Interviewer: The target is an HMA domain-containing protein: MKNKIIIIALLFSGFTSAFTNKSFASVIGGKEKAVIQTSAMCGECQEKIEGAVKILDGIKSVDLNLDNKKLTVVFNPTLISLAQIKTAISAVGYDADEVKANGEAYNNLPKCCKKDGHE

The starting nanobody, numbered sequentially along its chain, is: EVQLQASGGGFVQPGGSLRLSCAASGYLFSYAFYGWFRQAPGKEREFVSAITGVSVPLTYYADSVKGRFTISRDNSKNTVYLQMNSLRAEDTATYYCAPFDFGFRGFSASDVDYWGQGTQVTVSS

In silico complex, binder last:
């Protein structure tokens, strides 16, 4: 019976170490969901915004709803921040919540993607 | 007027490293993207890497260079850098830096309005 206790103690120690390592890795990783209000106007805007965001490291999914102009994004916050996602939207010419579109990127949009061109 | 000067090219053996610089005279970082394209002899210019001009920098890479090249910027010097590691023969090209836009087909040479002088990178044994 004493040999069983020693074996159980060794297995418990090894098991505890594995859990500790997995728990530590889990604390530094994860998934987060955000909804960002954009200034998207049309399907071409959807393609540009989703295209620029989906290629970023740490993005798991993107979905722009043209009816309300909201982008739903699922991402790994240890790899990319919400601020970086908003920067990507701004950099291709669209507002992203409080982050305004980059002026040059907006000016280079096709007329149908500008507020006075397709509205 | 903004002028962009690419430099730092040279000859290197396969597996070697080079660091390219793109310095601007005049106002820089008002553009959304800055980065690198390259052109091998007899081929079209192709996208290599881009970095955003804002306070939260964001980086993009062509699949062919991902994990080997690193783009960065130094706002105090108005300079963009491309650290090229694990160089291969297929990386041989003239490298150009430019400000540019993200097109509906992604990053394309057709979305660059102005090209500066390039710097030659040659990778051979």
């Amino acid at each position: 019976m004493k040999n069983k206790i020693i074996i159980i103690a060794l297995l418990f120690s090894g098991f505890t170490s594995a859990f500790t390592n997995k728990s530590f890795a889990s604390v530094i990783g994860g998934k987060e969901k955000a909804v960002i209000q954009t200034s998207a106007m049309c399907g071409e805007c959807q393609e540009k915004i989703e295209g620029a965001v989906k290629i970023l490291d740490g993005i798991k999914s993107v979905d722009l709803n043209l009816d309300n102009k909201k982008l739903t994004v699922v991402f790994n916050p240890t790899l990319i921040s919400l601020a970086q996602i908003k920067t990507a939207i701004s950099a291709v010419g669209y507002d992203a919540d409080e982050v305004k579109a980059n002026g040059e990127a907006y000016n280079n949009l096709p007329k149908c993607c500008k507020k006075d061109g397709h509205e | 007027e903004v002028q962009l000067q690419a430099s730092g090219g040279g000859f290197v053996q396969p597996g070697g490293s080079l660091r390219l610089s793109c310095a601007a005279s005049g106002y820089l970082f008002s553009y959304a993207f800055y980065g690198w394209f390259r052109q091998a002899p007899g081929k079209e210019r192709e996208f290599v890497s881009a970095i955003t001009g804002v306070s939260v920098p964001l980086t993009y890479y062509a699949d062919s260079v991902k994990g080997r090249f690193t783009i960065s910027r130094d706002n105090s010097k108005n300079t963009v850098y491309l650290q090229m590691n694990s160089l291969r023969a297929e990386d041989t090209a003239t490298y150009y830096c430019a400000p540019f836009d993200f097109g509906f087909r992604g990053f394309s040479a057709s979305d660059v309005d102005y090209w500066g002088q390039g710097t030659q990178v040659t990778v051979s044994s």

Designer: Every structure and binding outcome here is predicted, and none is measured.

Interviewer: The first trial is T52S+L58E+G103A. Does it bind more or less avidly than our reference, the starting design?

Designer: Far less avidly, by prediction, so the reference stays. The binder's Leu58, in CDR2, rests against target Leu56, Gln84 and Ala88, while its Thr52 and Gly103 only graze the target. The variant has no reliable pose. A charged glutamate may be costly in that largely nonpolar patch, but the three edits cannot be separated.

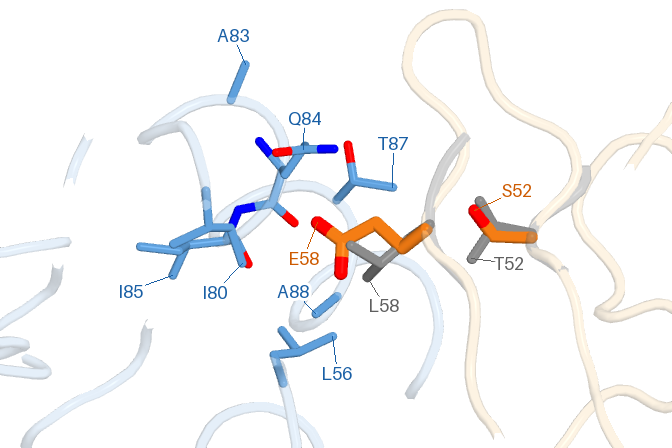
L58E and T52S overlaid on the earlier pose, with old side chains gray, new ones orange and target residues, including Leu56, Gln84 and Ala88, blue. Only one of the repeated predictions is pictured each time, with dashes for its possible hydrogen bonds; the text goes by what most predictions agree on, which may be fewer bonds.

Interviewer: How does binding shift, if at all, with D101R+F102M?

Designer: Predicted binding shifts upward, and this becomes the reference. In CDR3, Asp101 only brushes target Ala105 and Asn108, whereas Arg101 lies against target Glu104 and Asn108 and forms a salt bridge with the glutamate. Met102 keeps the backbone hydrogen bond to target Lys48 and the packing with Ala52 and Val92, though it covers less of the target than phenylalanine. The new charge pair plausibly drives the gain, despite binder Asp113 now sitting near the same glutamate, but neither edit is tested alone.

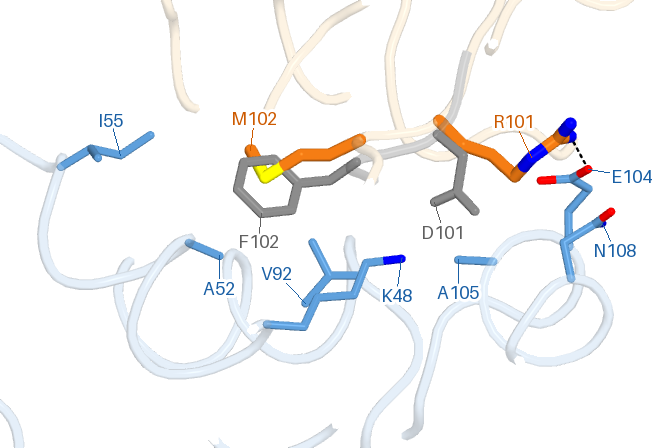
D101R and F102M with target Lys48, Ala52, Val92, Glu104 and Asn108.

Interviewer: How does S30N+F33L+G103L affect the thermodynamic favourability of binding?

Designer: Computed favourability drops sharply, and the edits are discarded. In the reference's CDR1, Ser30 makes a backbone hydrogen bond to target Asn102, and Phe33 leans on target Ala91. No convincing complex emerges for the variant. Losing the aromatic ring could matter, as could replacing the binder's flexible Gly103 with a bulky residue near target Lys48.

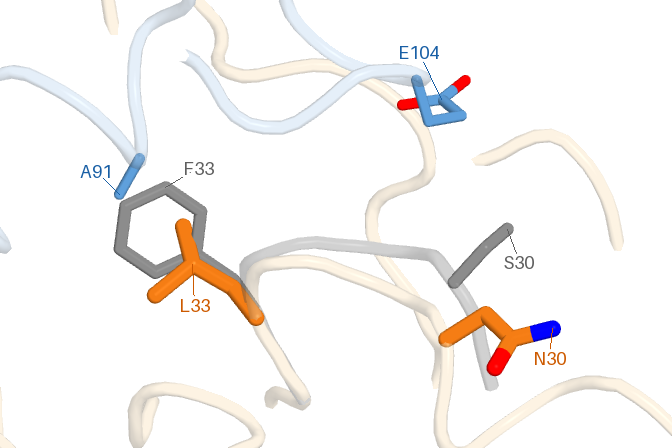
S30N and F33L overlaid on the earlier pose, with target Ala91 and Glu104.

Interviewer: Tell me whether V56A+R101Y+M102L leaves binding better or worse.

Designer: Far worse in the prediction, so the reference holds. The edits shorten binder Val56, which meets target Ala83 and Gln84, remove the charge that pairs with target Glu104, and put a branched leucine where flexible methionine fits against target Ala52 and Val92. Any could contribute, and the variant's placement is too uncertain to say which.

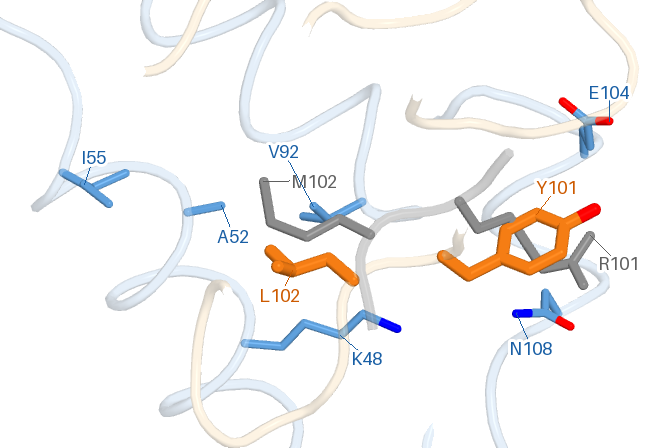
R101Y and M102L with target Lys48, Ala52, Val92, Glu104 and Asn108.

Interviewer: Does the V56P variant bind more or less avidly than the reference?

Designer: More avidly, as modelled, and it is carried forward. The binder's Pro56 touches target Ala83 and Gln84 just as valine does, so the contacts don't explain the gain. Proline restricts the backbone and may hold CDR2 in a shape suited to binding.

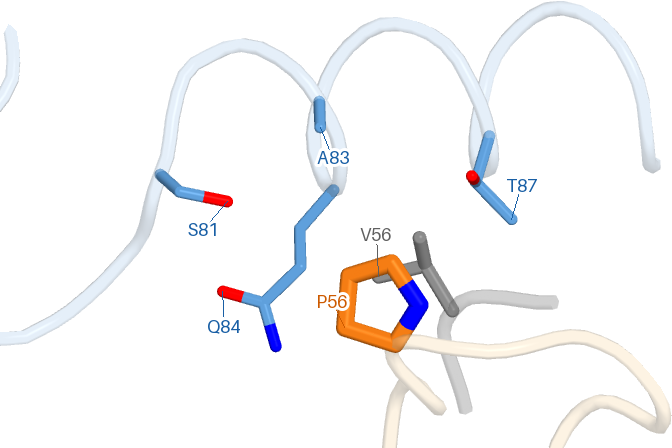
V56P with target Ser81, Ala83, Gln84 and Thr87.

Interviewer: Which way, if any, does L58I+R101F shift binding?

Designer: Downward, by prediction, and neither edit is kept. Ile58 meets the same target residues as leucine. Phe101 lies against target Glu104, Ala105 and Asn108 but cannot form the salt bridge. CDR1 also loses its contacts with target Asn102 and Glu104. New packing, from binder Phe33 to target Val92 and binder Phe104 to target Pro110, apparently fails to compensate.

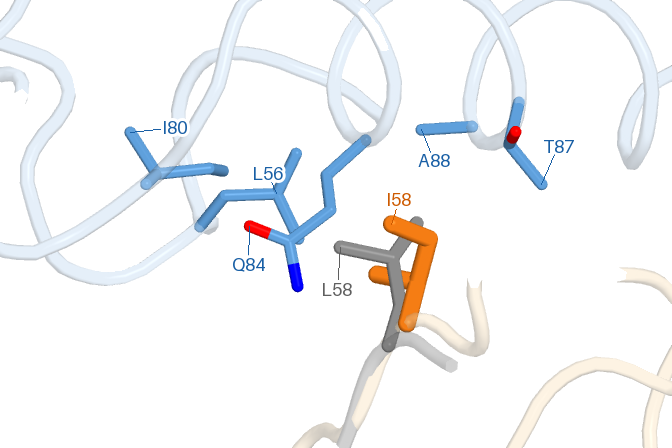
L58I with target Leu56, Gln84, Thr87 and Ala88.

Interviewer: What does F100V do to the favourability of binding?

Designer: It goes down in the calculation, so the reference is unchanged. Neither side chain at this CDR3 position touches the target consistently. The hydrogen bond from binder Ser30 to target Asn102 disappears, though so does the close approach of like charges between binder Asp113 and target Glu104. The effect is probably indirect, through loop shape.

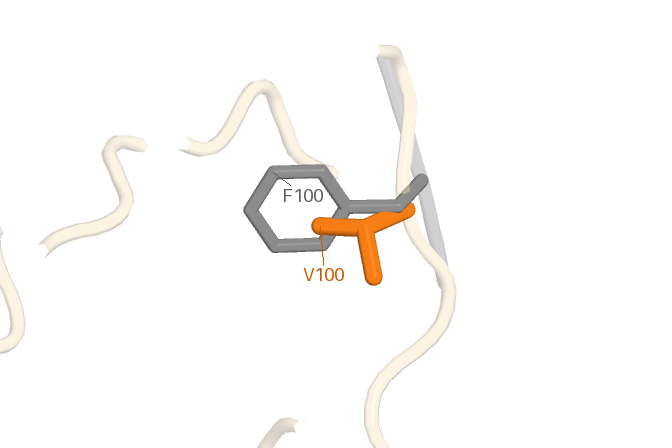
F100V, with no target residue near enough to draw.

Interviewer: Is binding better or worse with Y31A+L58I?

Designer: It is predicted to be far worse, and both edits are dropped. Alanine removes the ring that binder Tyr31 lays against target Glu104, and isoleucine moves a side-chain branch within the patch around target Leu56 and Ala88. The variant finds no dependable pose. Both variants containing L58I fare poorly, but each carries another edit, so isoleucine's share is unknown.

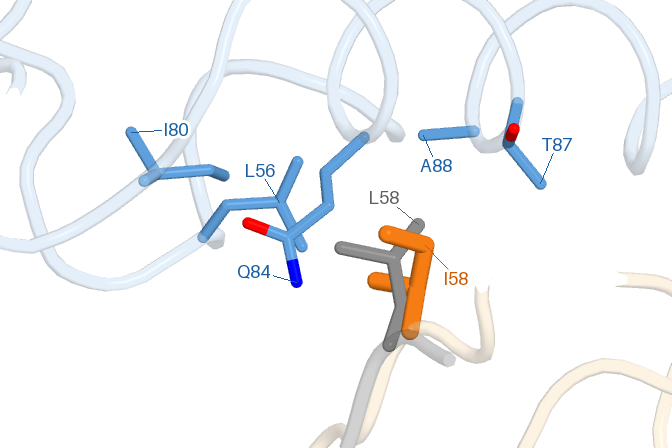
L58I beside target Leu56, Ile80, Gln84, Thr87 and Ala88.

Interviewer: Does Y34M+S55G+P57V make the nanobody bind more or less avidly?

Designer: Much less avidly, the prediction says, so we keep the reference. There, binder Tyr34 and Ser55 have no lasting target contact, and Pro57 makes a backbone hydrogen bond to target Gln84. The variant cannot be placed with confidence. Tyr34 might support the binding loops from within, or glycine might loosen CDR2, but the contacts don't settle it.

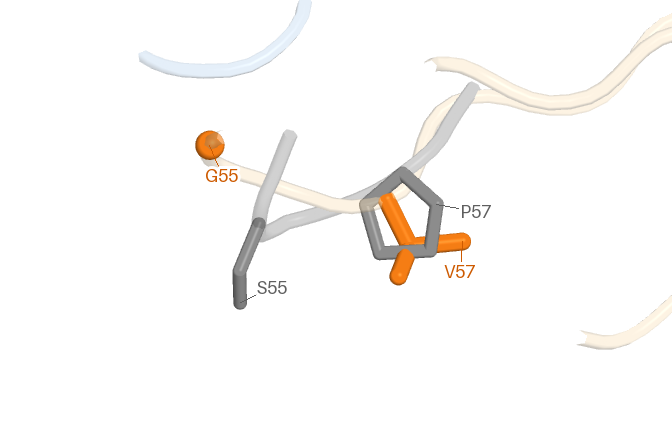
S55G and P57V, with no target residue within drawing distance.

Interviewer: How does binding shift, if at all, with L28A+G53T+P57V?

Designer: Modelled binding shifts upward, making this the reference. Binder positions 28 and 53 make no regular target contact before or after, and Val57 retains the backbone hydrogen bond to target Gln84, so that bond does not need proline. Binder Phe104 gains contact with target Pro110, while Arg101 loses its packing against target Glu104 but keeps the salt bridge. These changes don't clearly explain the gain or single out an edit.

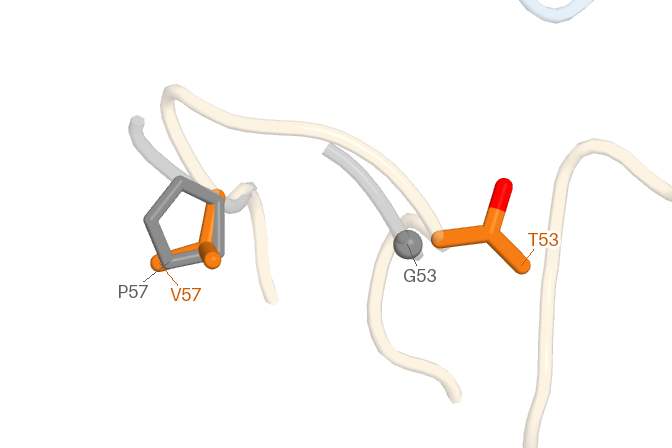
G53T and P57V, with no target residue close enough to show.

Interviewer: How is the favourability of binding affected by Y34M+M102L?

Designer: Predicted favourability falls steeply, and the reference stands. Binder Met102 sits against target Ala52 and Val92 and bonds through the backbone to Lys48, whereas the variant has no trustworthy pose. Leucine's branching may fit that helical surface poorly. However, each edit also appears in an earlier large loss, and neither is isolated.

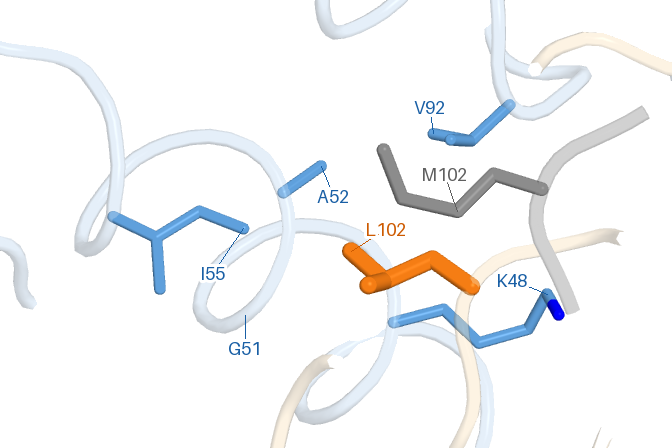
M102L with target Lys48, Gly51, Ala52, Ile55 and Val92.

Interviewer: Tell me whether A32D leaves binding better or worse.

Designer: Far worse, as computed, so alanine stays. The binder's Ala32 tucks against target Ala91 and Asn102, and with aspartate no reliable complex is found. The likely problem is pushing a larger, charged group into a close contact, where it must shed water without a compensating partner.

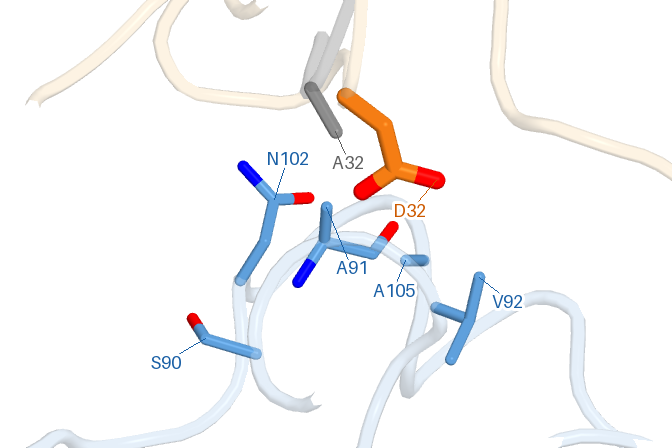
A32D overlaid on the earlier pose, with target Ala91, Val92, Asn102 and Ala105.

Interviewer: Next is F100V on the current reference. More or less avid?

Designer: More avid, by prediction, and it is adopted. Binder position 100 still has no steady contact with the target. Arg101 regains its packing against target Glu104, and binder Phe104 lets go of target Pro110. The same edit is unfavourable before L28A+G53T+P57V, so its effect seems to depend on the surrounding loops, perhaps through how they position Arg101.

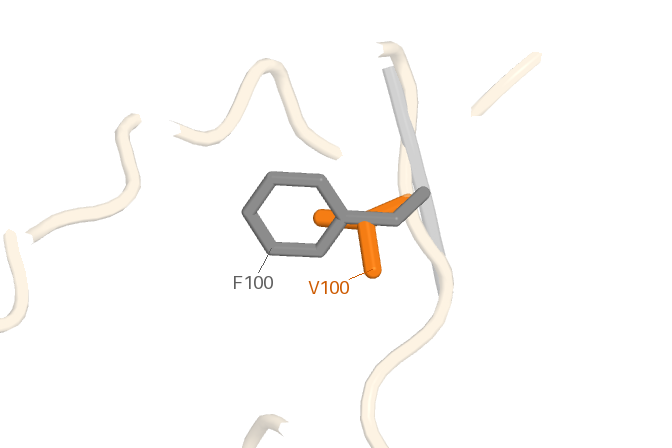
F100V, with no target residue near enough to appear.

Interviewer: Does R101Q shift binding, and which way?

Designer: Far downward in the prediction, so arginine remains. Gln101 touches target Glu104 and Ala105 but gives up the salt bridge and the contact with Asn108. Binder Tyr31 also leaves target Glu104. Gains elsewhere, including a hydrogen bond from binder Tyr60 to the backbone of target Ala52, don't make up for it. This single edit suggests that a polar side chain is not enough without the positive charge.

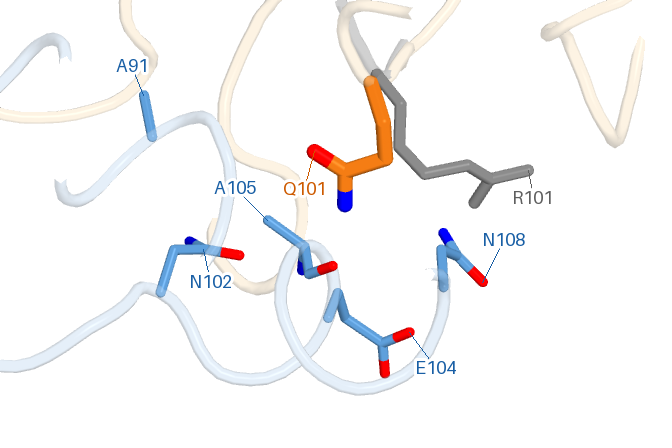
R101Q with target Glu104, Ala105 and Asn108.

Interviewer: What happens to the favourability of binding with R101Y alone?

Designer: The computed favourability goes far down, and the edit is rejected. Arginine's salt bridge to target Glu104 is impossible for tyrosine, and the variant has no well-defined pose. Missing positive charge fits the results for aspartate, phenylalanine, glutamine and tyrosine here, though it doesn't explain why the phenylalanine variant suffers less than the last two.

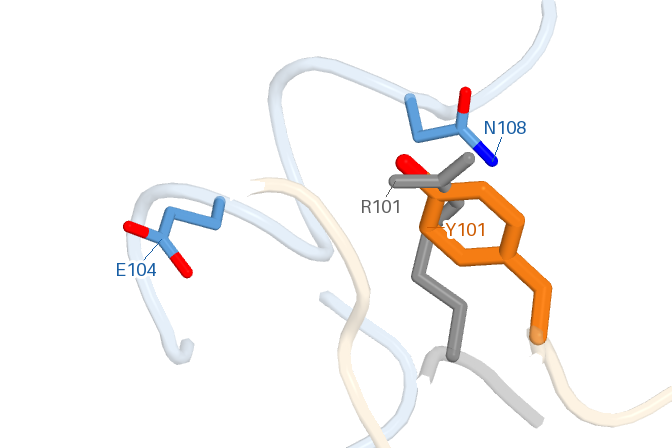
R101Y with target Glu104 and Asn108.

Interviewer: Does A32F+G103K leave binding better or worse?

Designer: Predicted binding is far worse, so neither is retained. Phenylalanine puts a large ring where the binder's small Ala32 meets target Ala91 and Asn102. Lysine adds positive charge where binder Gly103 skims target Lys48. Crowding and repulsion are both plausible, but there is no credible pose to distinguish them.

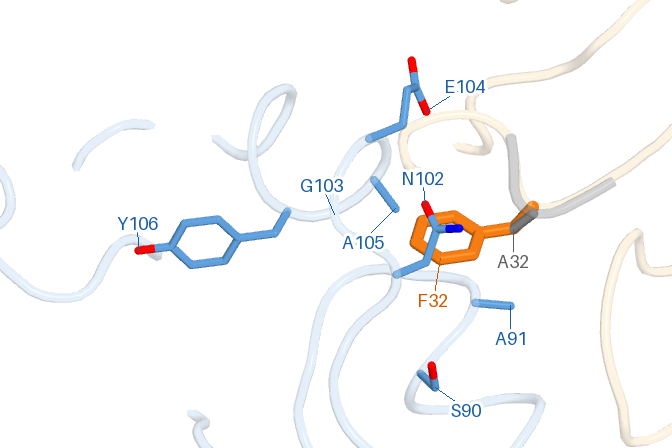
A32F overlaid on the earlier pose, with target Ala91, Asn102, Glu104 and Ala105.

Interviewer: Does the Y31S variant bind more or less avidly?

Designer: Less avidly, as modelled, so tyrosine stays. The binder's Ser31 forms a hydrogen bond to target Glu104 in place of the ring's packing against it. A bond that competes with water may be worth less than that broad contact.

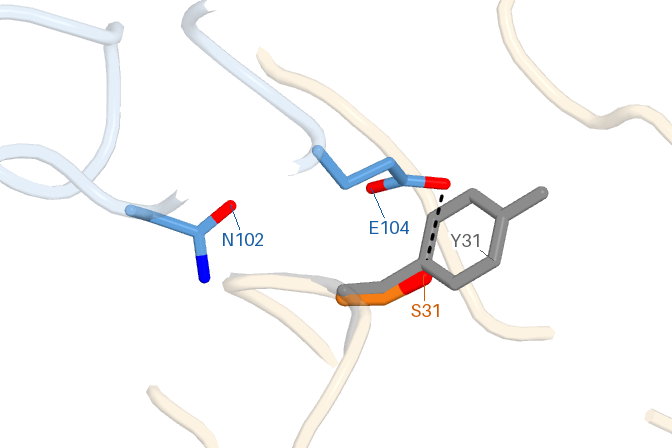
Y31S with target Asn102 and Glu104.

Interviewer: Which design is best overall?

Designer: The one carrying L28A+G53T+V56P+P57V+F100V+D101R+F102M. It has a confidently modelled interface and is predicted to bind far better than the start. Its sequence is: EVQLQASGGGFVQPGGSLRLSCAASGYAFSYAFYGWFRQAPGKEREFVSAITTVSPVLTYYADSVKGRFTISRDNSKNTVYLQMNSLRAEDTATYYCAPVRMGFRGFSASDVDYWGQGTQVTVSS

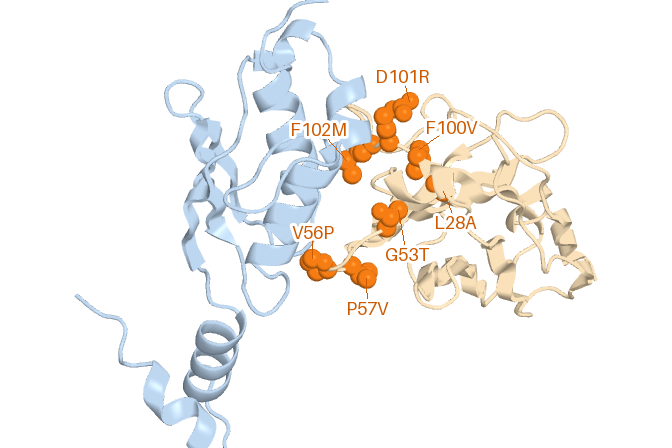
The whole final complex, with the target pale blue, the binder pale orange and side chains that differ from the start as orange spheres.

Interviewer: What does this target want from a binder?

Designer: The predictions most clearly favour arginine at binder position 101, paired with target Glu104. In CDR1 they favour Tyr31's ring against that same glutamate and a small, uncharged Ala32 beside target Ala91 and Asn102.

They also favour nonpolar packing along the target's helices. Binder Pro56 sits by target Ala83, Gln84 and Thr87, and its benefit is seen in isolation. Binder Leu58 meets target Leu56 and Ala88, Met102 meets target Ala52 and Val92, and Phe33 meets target Ala91, though the case for these comes from combined edits. Backbone hydrogen bonds from binder positions 30, 57 and 102 complete the interface, along with the unedited Tyr60 against target Ile55 and Leu56, and Phe104 against target Glu47 and Lys48.

In the binder, the predictions argue against a neutral residue at 101, aspartate at 32 and a small residue at 31. Less certainly, they disfavour charge at 58, bulk at 32, leucine at 102 and replacing Tyr34 or Gly103. Positions without direct contact matter too, and an edit such as F100V has to be judged in the design that will carry it.